Researcher: The target is a RelE/ParE family toxin from a type II toxin-antitoxin system of Planctomycetia: MFEYEWLEPILDKLTRIYVSLDVPSRDRMAGAVEGFNARLASEPLDVGESRVGGYRVAFVSVLMITFHVNLTTRRVRVTDVIRFGR

The starting binder is a nanobody: QVQLVESGGGLVQTGGSLRLSCAASGRTSSIGAMGWFRQAPGKEREFVSSIRWSTGSTFYANSVKGRFTISRDNAKNTVYLQMNSLKAEDTAVYYCAAGGPNALFPLLERNYRYWGQGTQVTVSS

This is the structural model for those sequences.
């Protein structure tokens, strides 16, 4: 329903966080992010908390993910990711 | 539909070098990442190295860092794995793999949809 995309620098940032984790934690984070992407594709406005300008923030596994929802184009863009938890 | 053909495997002495190649053909514009995995007898297939096509960023398993180098030739849709300082534990079938544009985790096997048939690398003492 929605097209989602992770910006290229953010994909590399996500990978750097992934490699910083031990193997069991990597698998759990990867699964959580895959589930997050599925939710962005179907119901992005039910994901996370709204911010100004169509931006939203979600906490997914050890990550804080910032994304923008454009309802007119039905596009979601992940614009930042940082490691938040342990 | 992407076809991957590996080459460059063989028998080599400990401390030696080999260079693996993997040529992609077919719908290559859909490739977002390419990489190498290996499987030794009785072991699970494991990640070796990968390259994200859009950024050129490279990734390595800890066991091969400093010894293996992945590179690519953009014009030929080909990736290479230069393997130096080879050890007996590097003996395995090496598989080339390719993932789509949203290959979020270039180290993760399930992000790779297309696979070559594998090439044997044997490191003898």
């Amino acid at each position: 329903m929605f097209e989602y995309e992770w910006l290229e620098p953010i994909l590399d940032k996500l990978t750097r966080i992934y490699v910083s984790l031990d193997v069991p934690s990597r698998d759990r984070m990867a699964g959580a992010v895959e589930g997050f992407n599925a939710r962005l594709a179907s119901e992005p406005l039910d994901v996370g908390e709204s911010r100004v300008g169509g931006y939203r923030v979600a906490f997914v596994s050890v990550l804080m993910i910032t994304f923008h929802v454009n309802l007119t184009t039905r596009r979601v863009r992940v614009t930042d990711v940082i490691r938040f938890g342990r | 539909q992407v076809q991957l053909v590996e080459s460059g495997g063989g028998l080599v002495q400990t401390g030696g070098s080999l260079r693996l190649s993997c040529a992609a053909s077919g719908r290559t514009s859909s490739i977002g990442a390419m990489g190498w995995f290996r499987q030794a007898p009785g072991k699970e297939r494991e990640f070796v190295s990968s390259i994200r096509w859009s950024t050129g960023s490279t990734f390595y398993a800890n066991s091969v860092k400093g010894r293996f180098t992945i590179s690519r030739d953009n014009a030929k849709n080909t990736v290479y794995l230069q393997m130096n300082s080879l050890k007996a534990e590097d003996t395995a079938v090496y598989y080339c793999a390719a993932g789509g544009p949203n290959a979020l985790f270039p180290l993760l096997e399930r992000n790779y949809r297309y696979w070559g048939q594998g090439t044997q690398v044997t490191v003898s003492s």

Where do they meet?

Modeller: The binder's CDR2 loop lies along a target helix around Asp12, while CDR3 covers a hydrophobic patch including the target's Trp6, Leu14, Tyr18 and Val33. Residues we mention below position 40 are the target's; the rest are the binder's. All structures and outcomes here are computed rather than measured.

Researcher: With the starting design as the reference, which way does affinity move with R52L?

Modeller: Sharply downward, in the prediction. The binder's Arg52 forms a salt bridge with Asp12, hydrogen-bonds to Thr15 and rests against Leu11. Leucine can make neither polar contact, which may be why no reliable pose emerges.

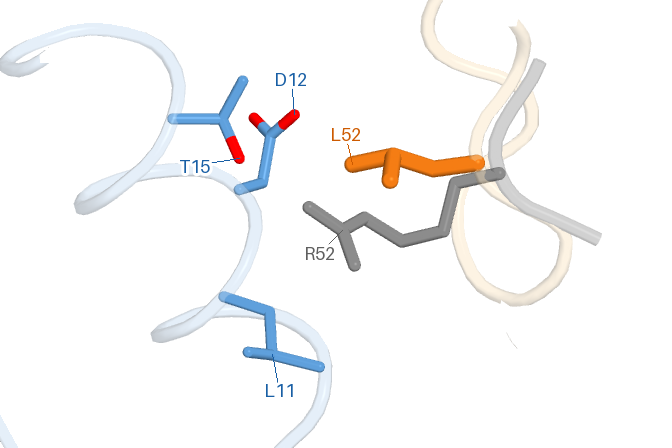
R52L with target Leu11, Asp12 and Thr15, showing the old side chain in gray, the new in orange and target residues in blue. In every panel, a dashed line is a polar contact in that particular model; a bond that most other predictions lack is treated as absent in the text.

Researcher: R110N: good idea or bad for binding?

Modeller: Bad; predicted binding drops. Arg110 in CDR3 pairs with the target's acidic Asp27 and Glu34. Shorter, neutral asparagine only grazes Glu34, and new packing between Leu108 and Tyr18 apparently cannot compensate.

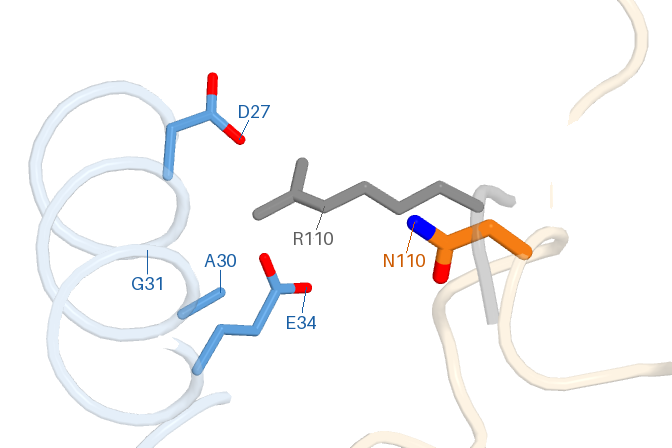
R110N with target Asp27, Ala30, Gly31 and Glu34.

Researcher: Is F59N+L108M deleterious?

Modeller: No, it is predicted to be neutral. Asn59 in CDR2 largely gives up phenylalanine's contact with Thr15, while Met108 in CDR3 settles against Tyr18 and Ala30, which leucine only brushes. The Ser57 hydrogen bond to Asp12 and Arg110 bridge to Asp27 also go, so gains and losses may cancel. Neither edit is kept.

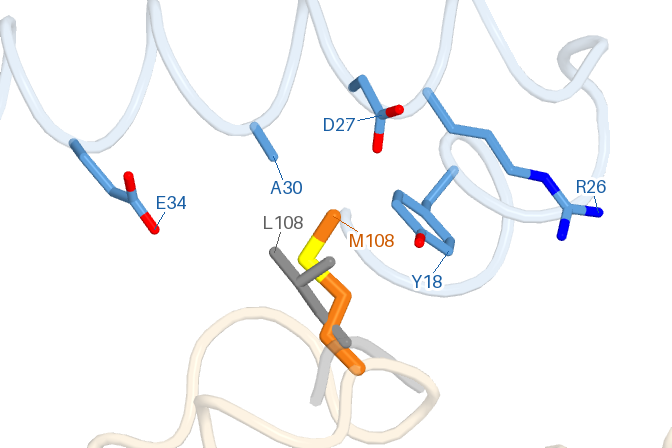
L108M with target Tyr18, Arg26, Asp27, Ala30 and Glu34.

Researcher: Where does S54Y+N102W take affinity?

Modeller: Far down, by prediction, with no dependable pose. The binder's Ser54 sits against Glu8, and Asn102 just reaches Tyr4. Large rings may crowd this end of the site, but neither edit can be singled out.

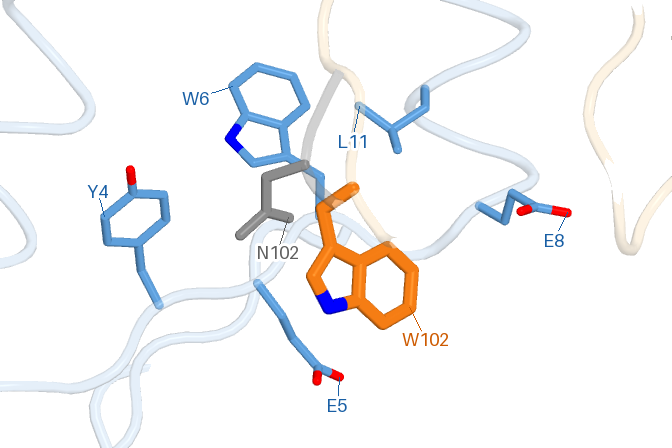
N102W with target Tyr4, Glu5, Trp6, Glu8 and Leu11.

Researcher: Is R52V+R110K a good idea?

Modeller: No; computed binding falls steeply, and the pose is uncertain. Both salt-bridging arginines go at once. Valine cannot pair with the target's Asp12, and lysine may not span Asp27 and Glu34.

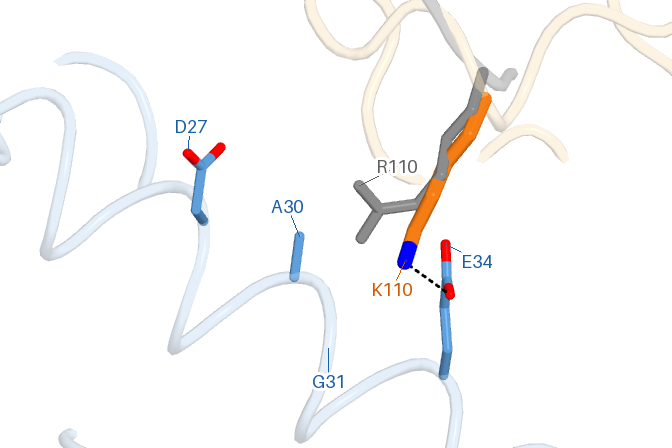
R110K with target Asp27, Ala30, Gly31 and Glu34.

Researcher: Does F105V harm binding?

Modeller: Yes, severely, as modelled. Phe105 in CDR3 nestles among the target's Leu14, Tyr18, Met29, Ala30 and Val33. Valine is hydrophobic too, but probably too small to fill that space, and no convincing pose remains.

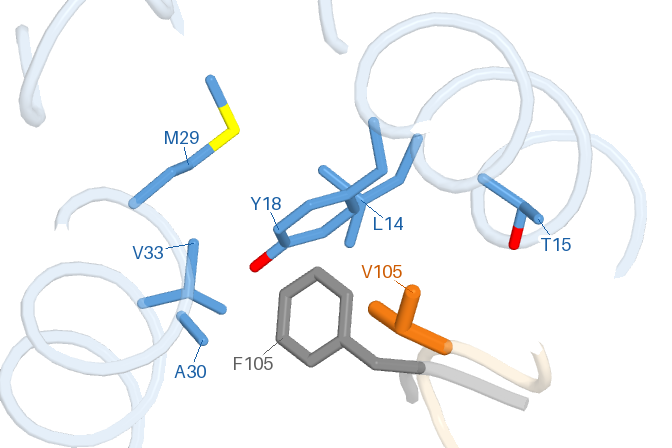
F105V with target Leu14, Thr15, Tyr18, Met29, Ala30 and Val33.

Researcher: Which direction with R110I?

Modeller: Steeply downward in predicted affinity, without a trustworthy pose. Isoleucine likely sacrifices the salt bridges to Asp27 and Glu34 while putting a branched hydrocarbon beside those target acids.

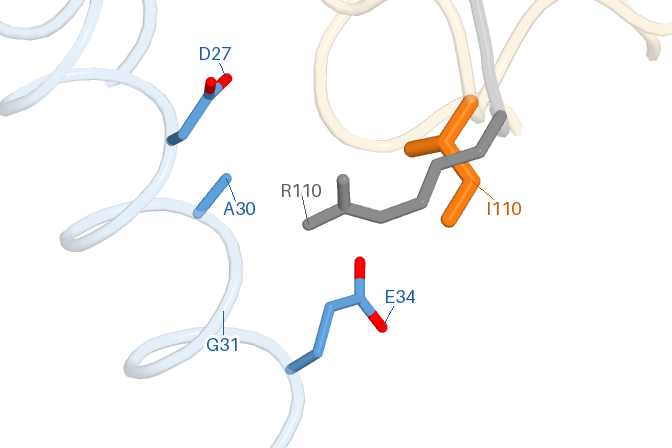
R110I with target Asp27, Ala30, Gly31 and Glu34.

Researcher: F105Y+L107F: good or bad?

Modeller: Bad; expected binding is much weaker and the pose unresolved. Tyrosine brings a hydroxyl into Phe105's hydrophobic surroundings, and phenylalanine adds bulk where Leu107 meets the target's Tyr18 and Val19. Either could spoil the fit.

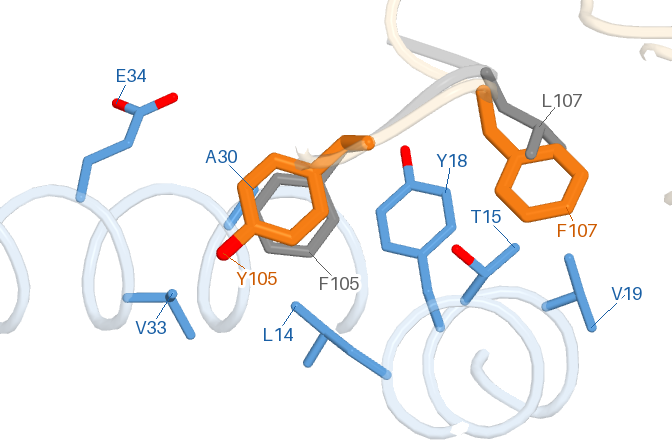
F105Y+L107F with target residues including Leu14, Tyr18, Val19 and Val33.

Researcher: Is T55Y deleterious?

Modeller: Yes, predicted binding weakens. Thr55 in CDR2 touches and hydrogen-bonds to Asp12. Tyrosine instead lies against Glu8 and Pro9, with a backbone hydrogen bond to Glu8, while Ser54 loses Glu8 and Arg110 loses Asp27. The new contacts seem not to repay the old.

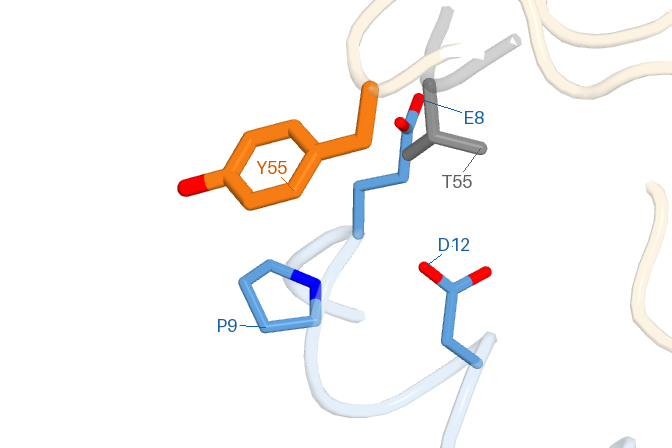
T55Y with target Glu8, Pro9 and Asp12.

Researcher: How does affinity move with R52K?

Modeller: Far downward, as computed, with no reliable placement. Lysine retains the charge, so charge alone seems insufficient. Arginine's broad guanidinium group may be what engages the target's Asp12 and Thr15 together.

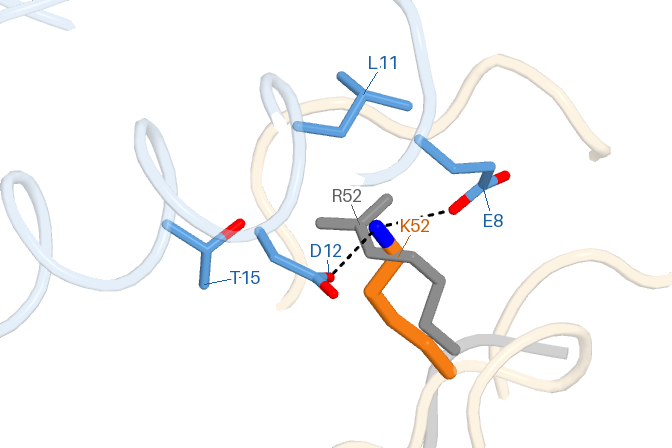
R52K with target Glu8, Leu11, Asp12 and Thr15.

Researcher: Good idea or bad, F59Y+P106R?

Modeller: Bad; modelled binding drops greatly and the pose is doubtful. The binder's Phe59 and Pro106 both lean on Thr15. Losing proline could loosen CDR3, though arginine's bulk or tyrosine's hydroxyl might also interfere.

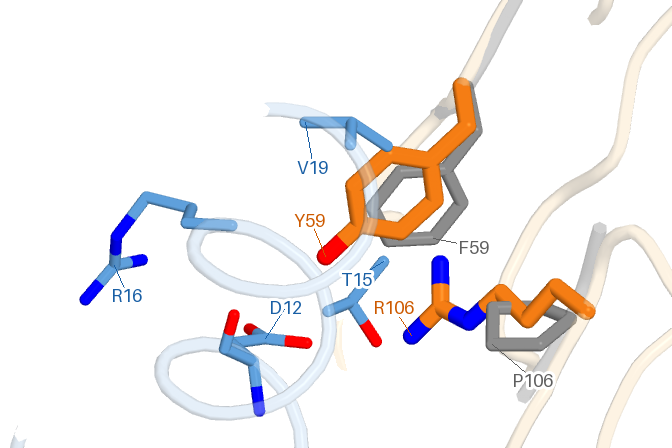
F59Y+P106R laid onto the earlier design's pose, with target Asp12, Thr15, Arg16 and Val19.

Researcher: Is L108H harmful?

Modeller: Yes, strongly, in the prediction, leaving no credible pose. The binder's Leu108 only skims Tyr18, Ala30 and Glu34, so its contacts do not explain a loss this large.

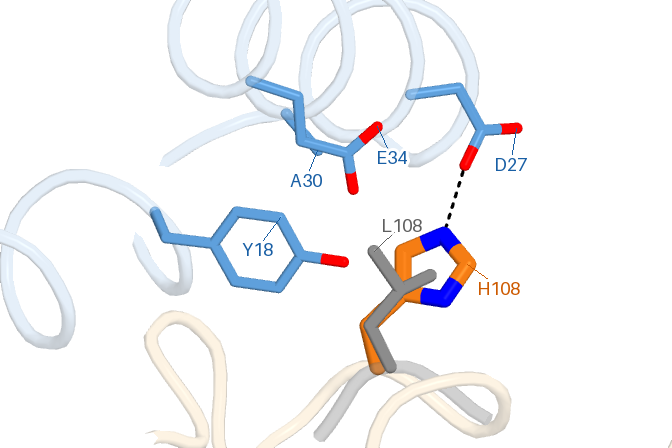
L108H with target Tyr18, Asp27, Ala30 and Glu34.

Researcher: Which way with R52L+S57D?

Modeller: Predicted affinity plunges, again without a settled pose. Aspartate replaces a serine that hydrogen-bonds to the target's Asp12 and might repel it. However, R52L alone already does comparable damage.

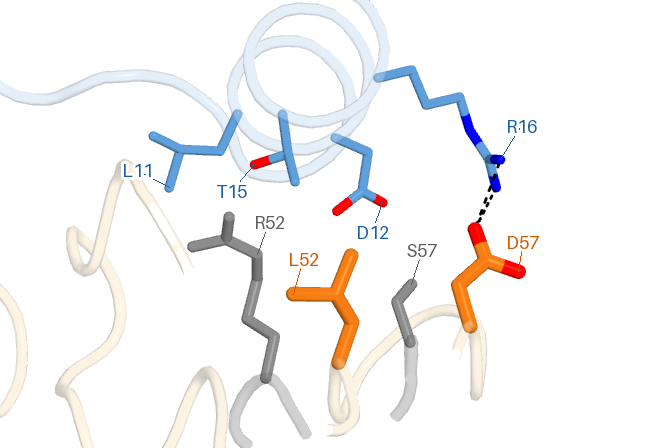
R52L+S57D with target Leu11, Asp12, Thr15 and Arg16.

Researcher: A103M: good idea or bad?

Modeller: Good; predicted affinity rises greatly. Ala103 in CDR3 has no steady target contact, and methionine merely brushes Leu11. Its neighbour Asn102, though, now lies against Trp6 and hydrogen-bonds to that residue's backbone and to Glu8. The benefit may be indirect, through positioning the loop beside the target's strand. This becomes the reference.

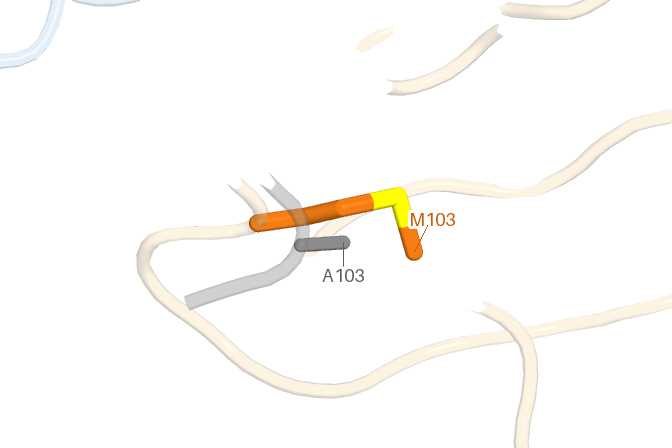
A103M, with no target residue close enough to be drawn.

Researcher: Is F59Q+N102Q deleterious on that reference?

Modeller: No, it is predicted to be advantageous. Gln59 preserves the Thr15 contact. Gln102 keeps Glu5, Trp6 and the backbone hydrogen bond, but releases Glu8 and Leu11. Elsewhere, Arg52 loses hydrogen bonds to Thr15 and the Leu11 backbone, while Ser57, Leu104 and Leu108 gain packing against Asp12, Leu14 and Tyr18 respectively. Closer packing may explain the gain, though this step cannot separate the edits. Both join A103M in the reference.

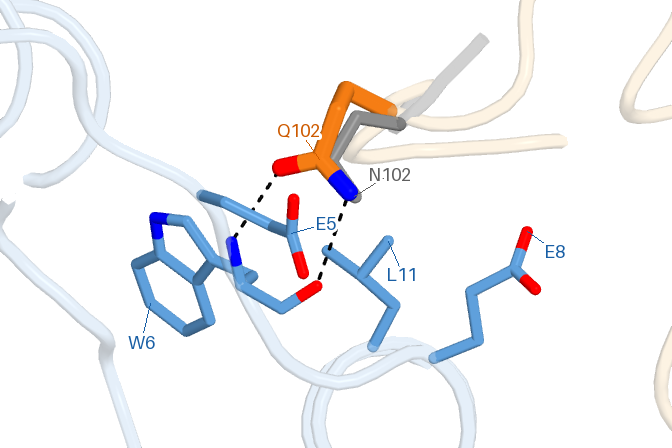
N102Q with target Glu5, Trp6, Glu8 and Leu11.

Researcher: Where does affinity go with R52V?

Modeller: Downward, as modelled. Valine loses the Asp12 salt bridge and Leu11 packing, scarcely reaching Glu8 and Asp12, and the binder's Leu104 lets go of Trp6 and Leu14. A pose survives, perhaps supported by the edits now carried.

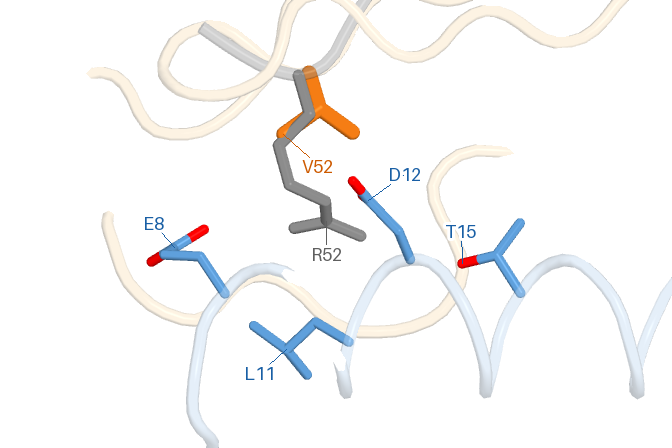
R52V with target Glu8, Leu11, Asp12 and Thr15.

Researcher: Is P106N+L108H a good idea?

Modeller: No; computed binding falls a long way. His108 touches and hydrogen-bonds to Tyr18, but Asn106 retains little of proline's Thr15 contact. The binder's Leu104, Leu107 and Arg110 lose Leu14, Tyr18 and Glu34 respectively, suggesting a disturbance across CDR3 that one hydrogen bond cannot offset.

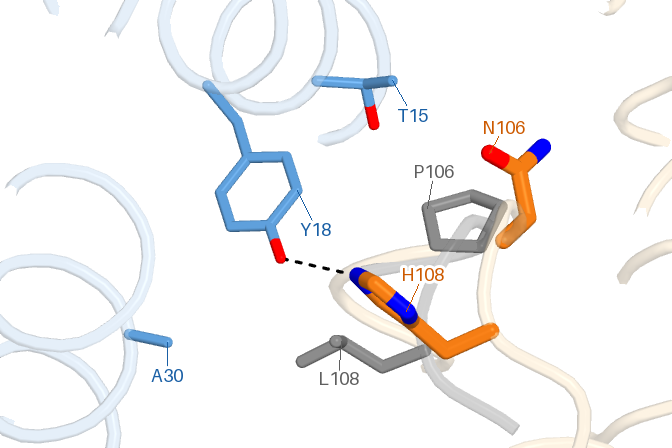
P106N+L108H with target Thr15, Tyr18 and Ala30.

Researcher: Does P101R hurt binding?

Modeller: No, predicted binding holds about steady. Proline and arginine at this CDR3 position both only graze the target's Glu8 and Leu11, and the added charge forms no salt bridge. The reference stays.

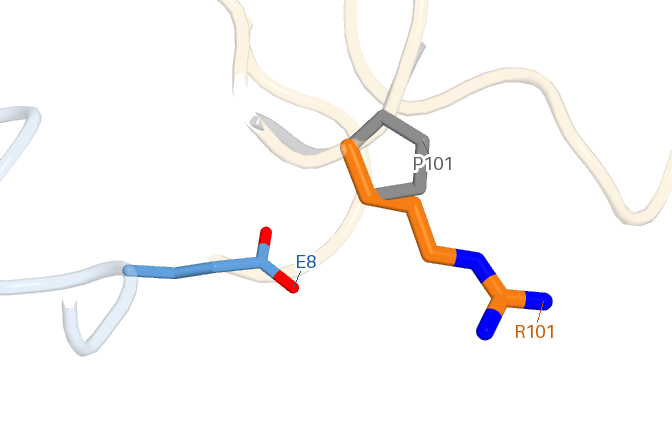
P101R with target Glu8.

Researcher: Which design is best overall?

Modeller: The one carrying F59Q+N102Q+A103M, with a confidently modelled interface and far better predicted binding than the start: QVQLVESGGGLVQTGGSLRLSCAASGRTSSIGAMGWFRQAPGKEREFVSSIRWSTGSTQYANSVKGRFTISRDNAKNTVYLQMNSLKAEDTAVYYCAAGGPQMLFPLLERNYRYWGQGTQVTVSS

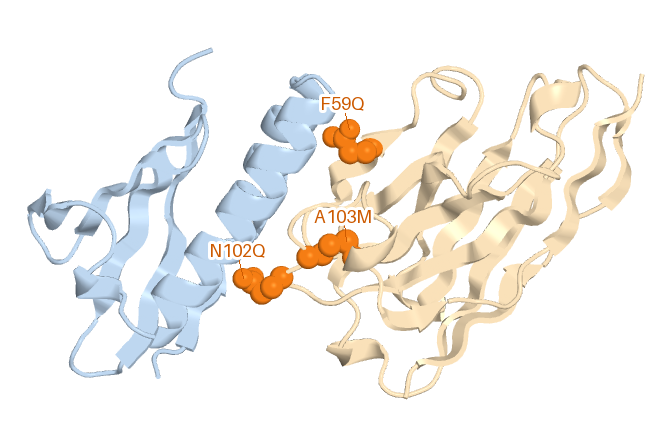
The final complex, with the target pale blue, the binder pale orange and the side chains changed by F59Q+N102Q+A103M as orange spheres.

Researcher: What does this target want from a binder?

Modeller: The predictions favor a hydrophobic centre flanked by arginines. The binder's Phe105 fills the patch between Leu14 and Val33, supported by Leu104, Pro106, Leu107 and Leu108, where methionine also seems tolerated. Arg52 pairs with the target's Asp12 and Arg110 with Glu34, while small polar side chains at binder positions 54, 55 and 57 meet Glu8 and Asp12. They also favor methionine at 103 and, as a pair, glutamines at 59 and 102, the latter bonding to the target's Trp6 backbone.

They argue against replacing either arginine, even with lysine at 52, shrinking Phe105, or introducing tyrosine at 55 or histidine at 108. Replacing Pro106 or placing larger aromatics at 54, 102, 105 and 107 also looks risky, though that evidence comes only from combined edits.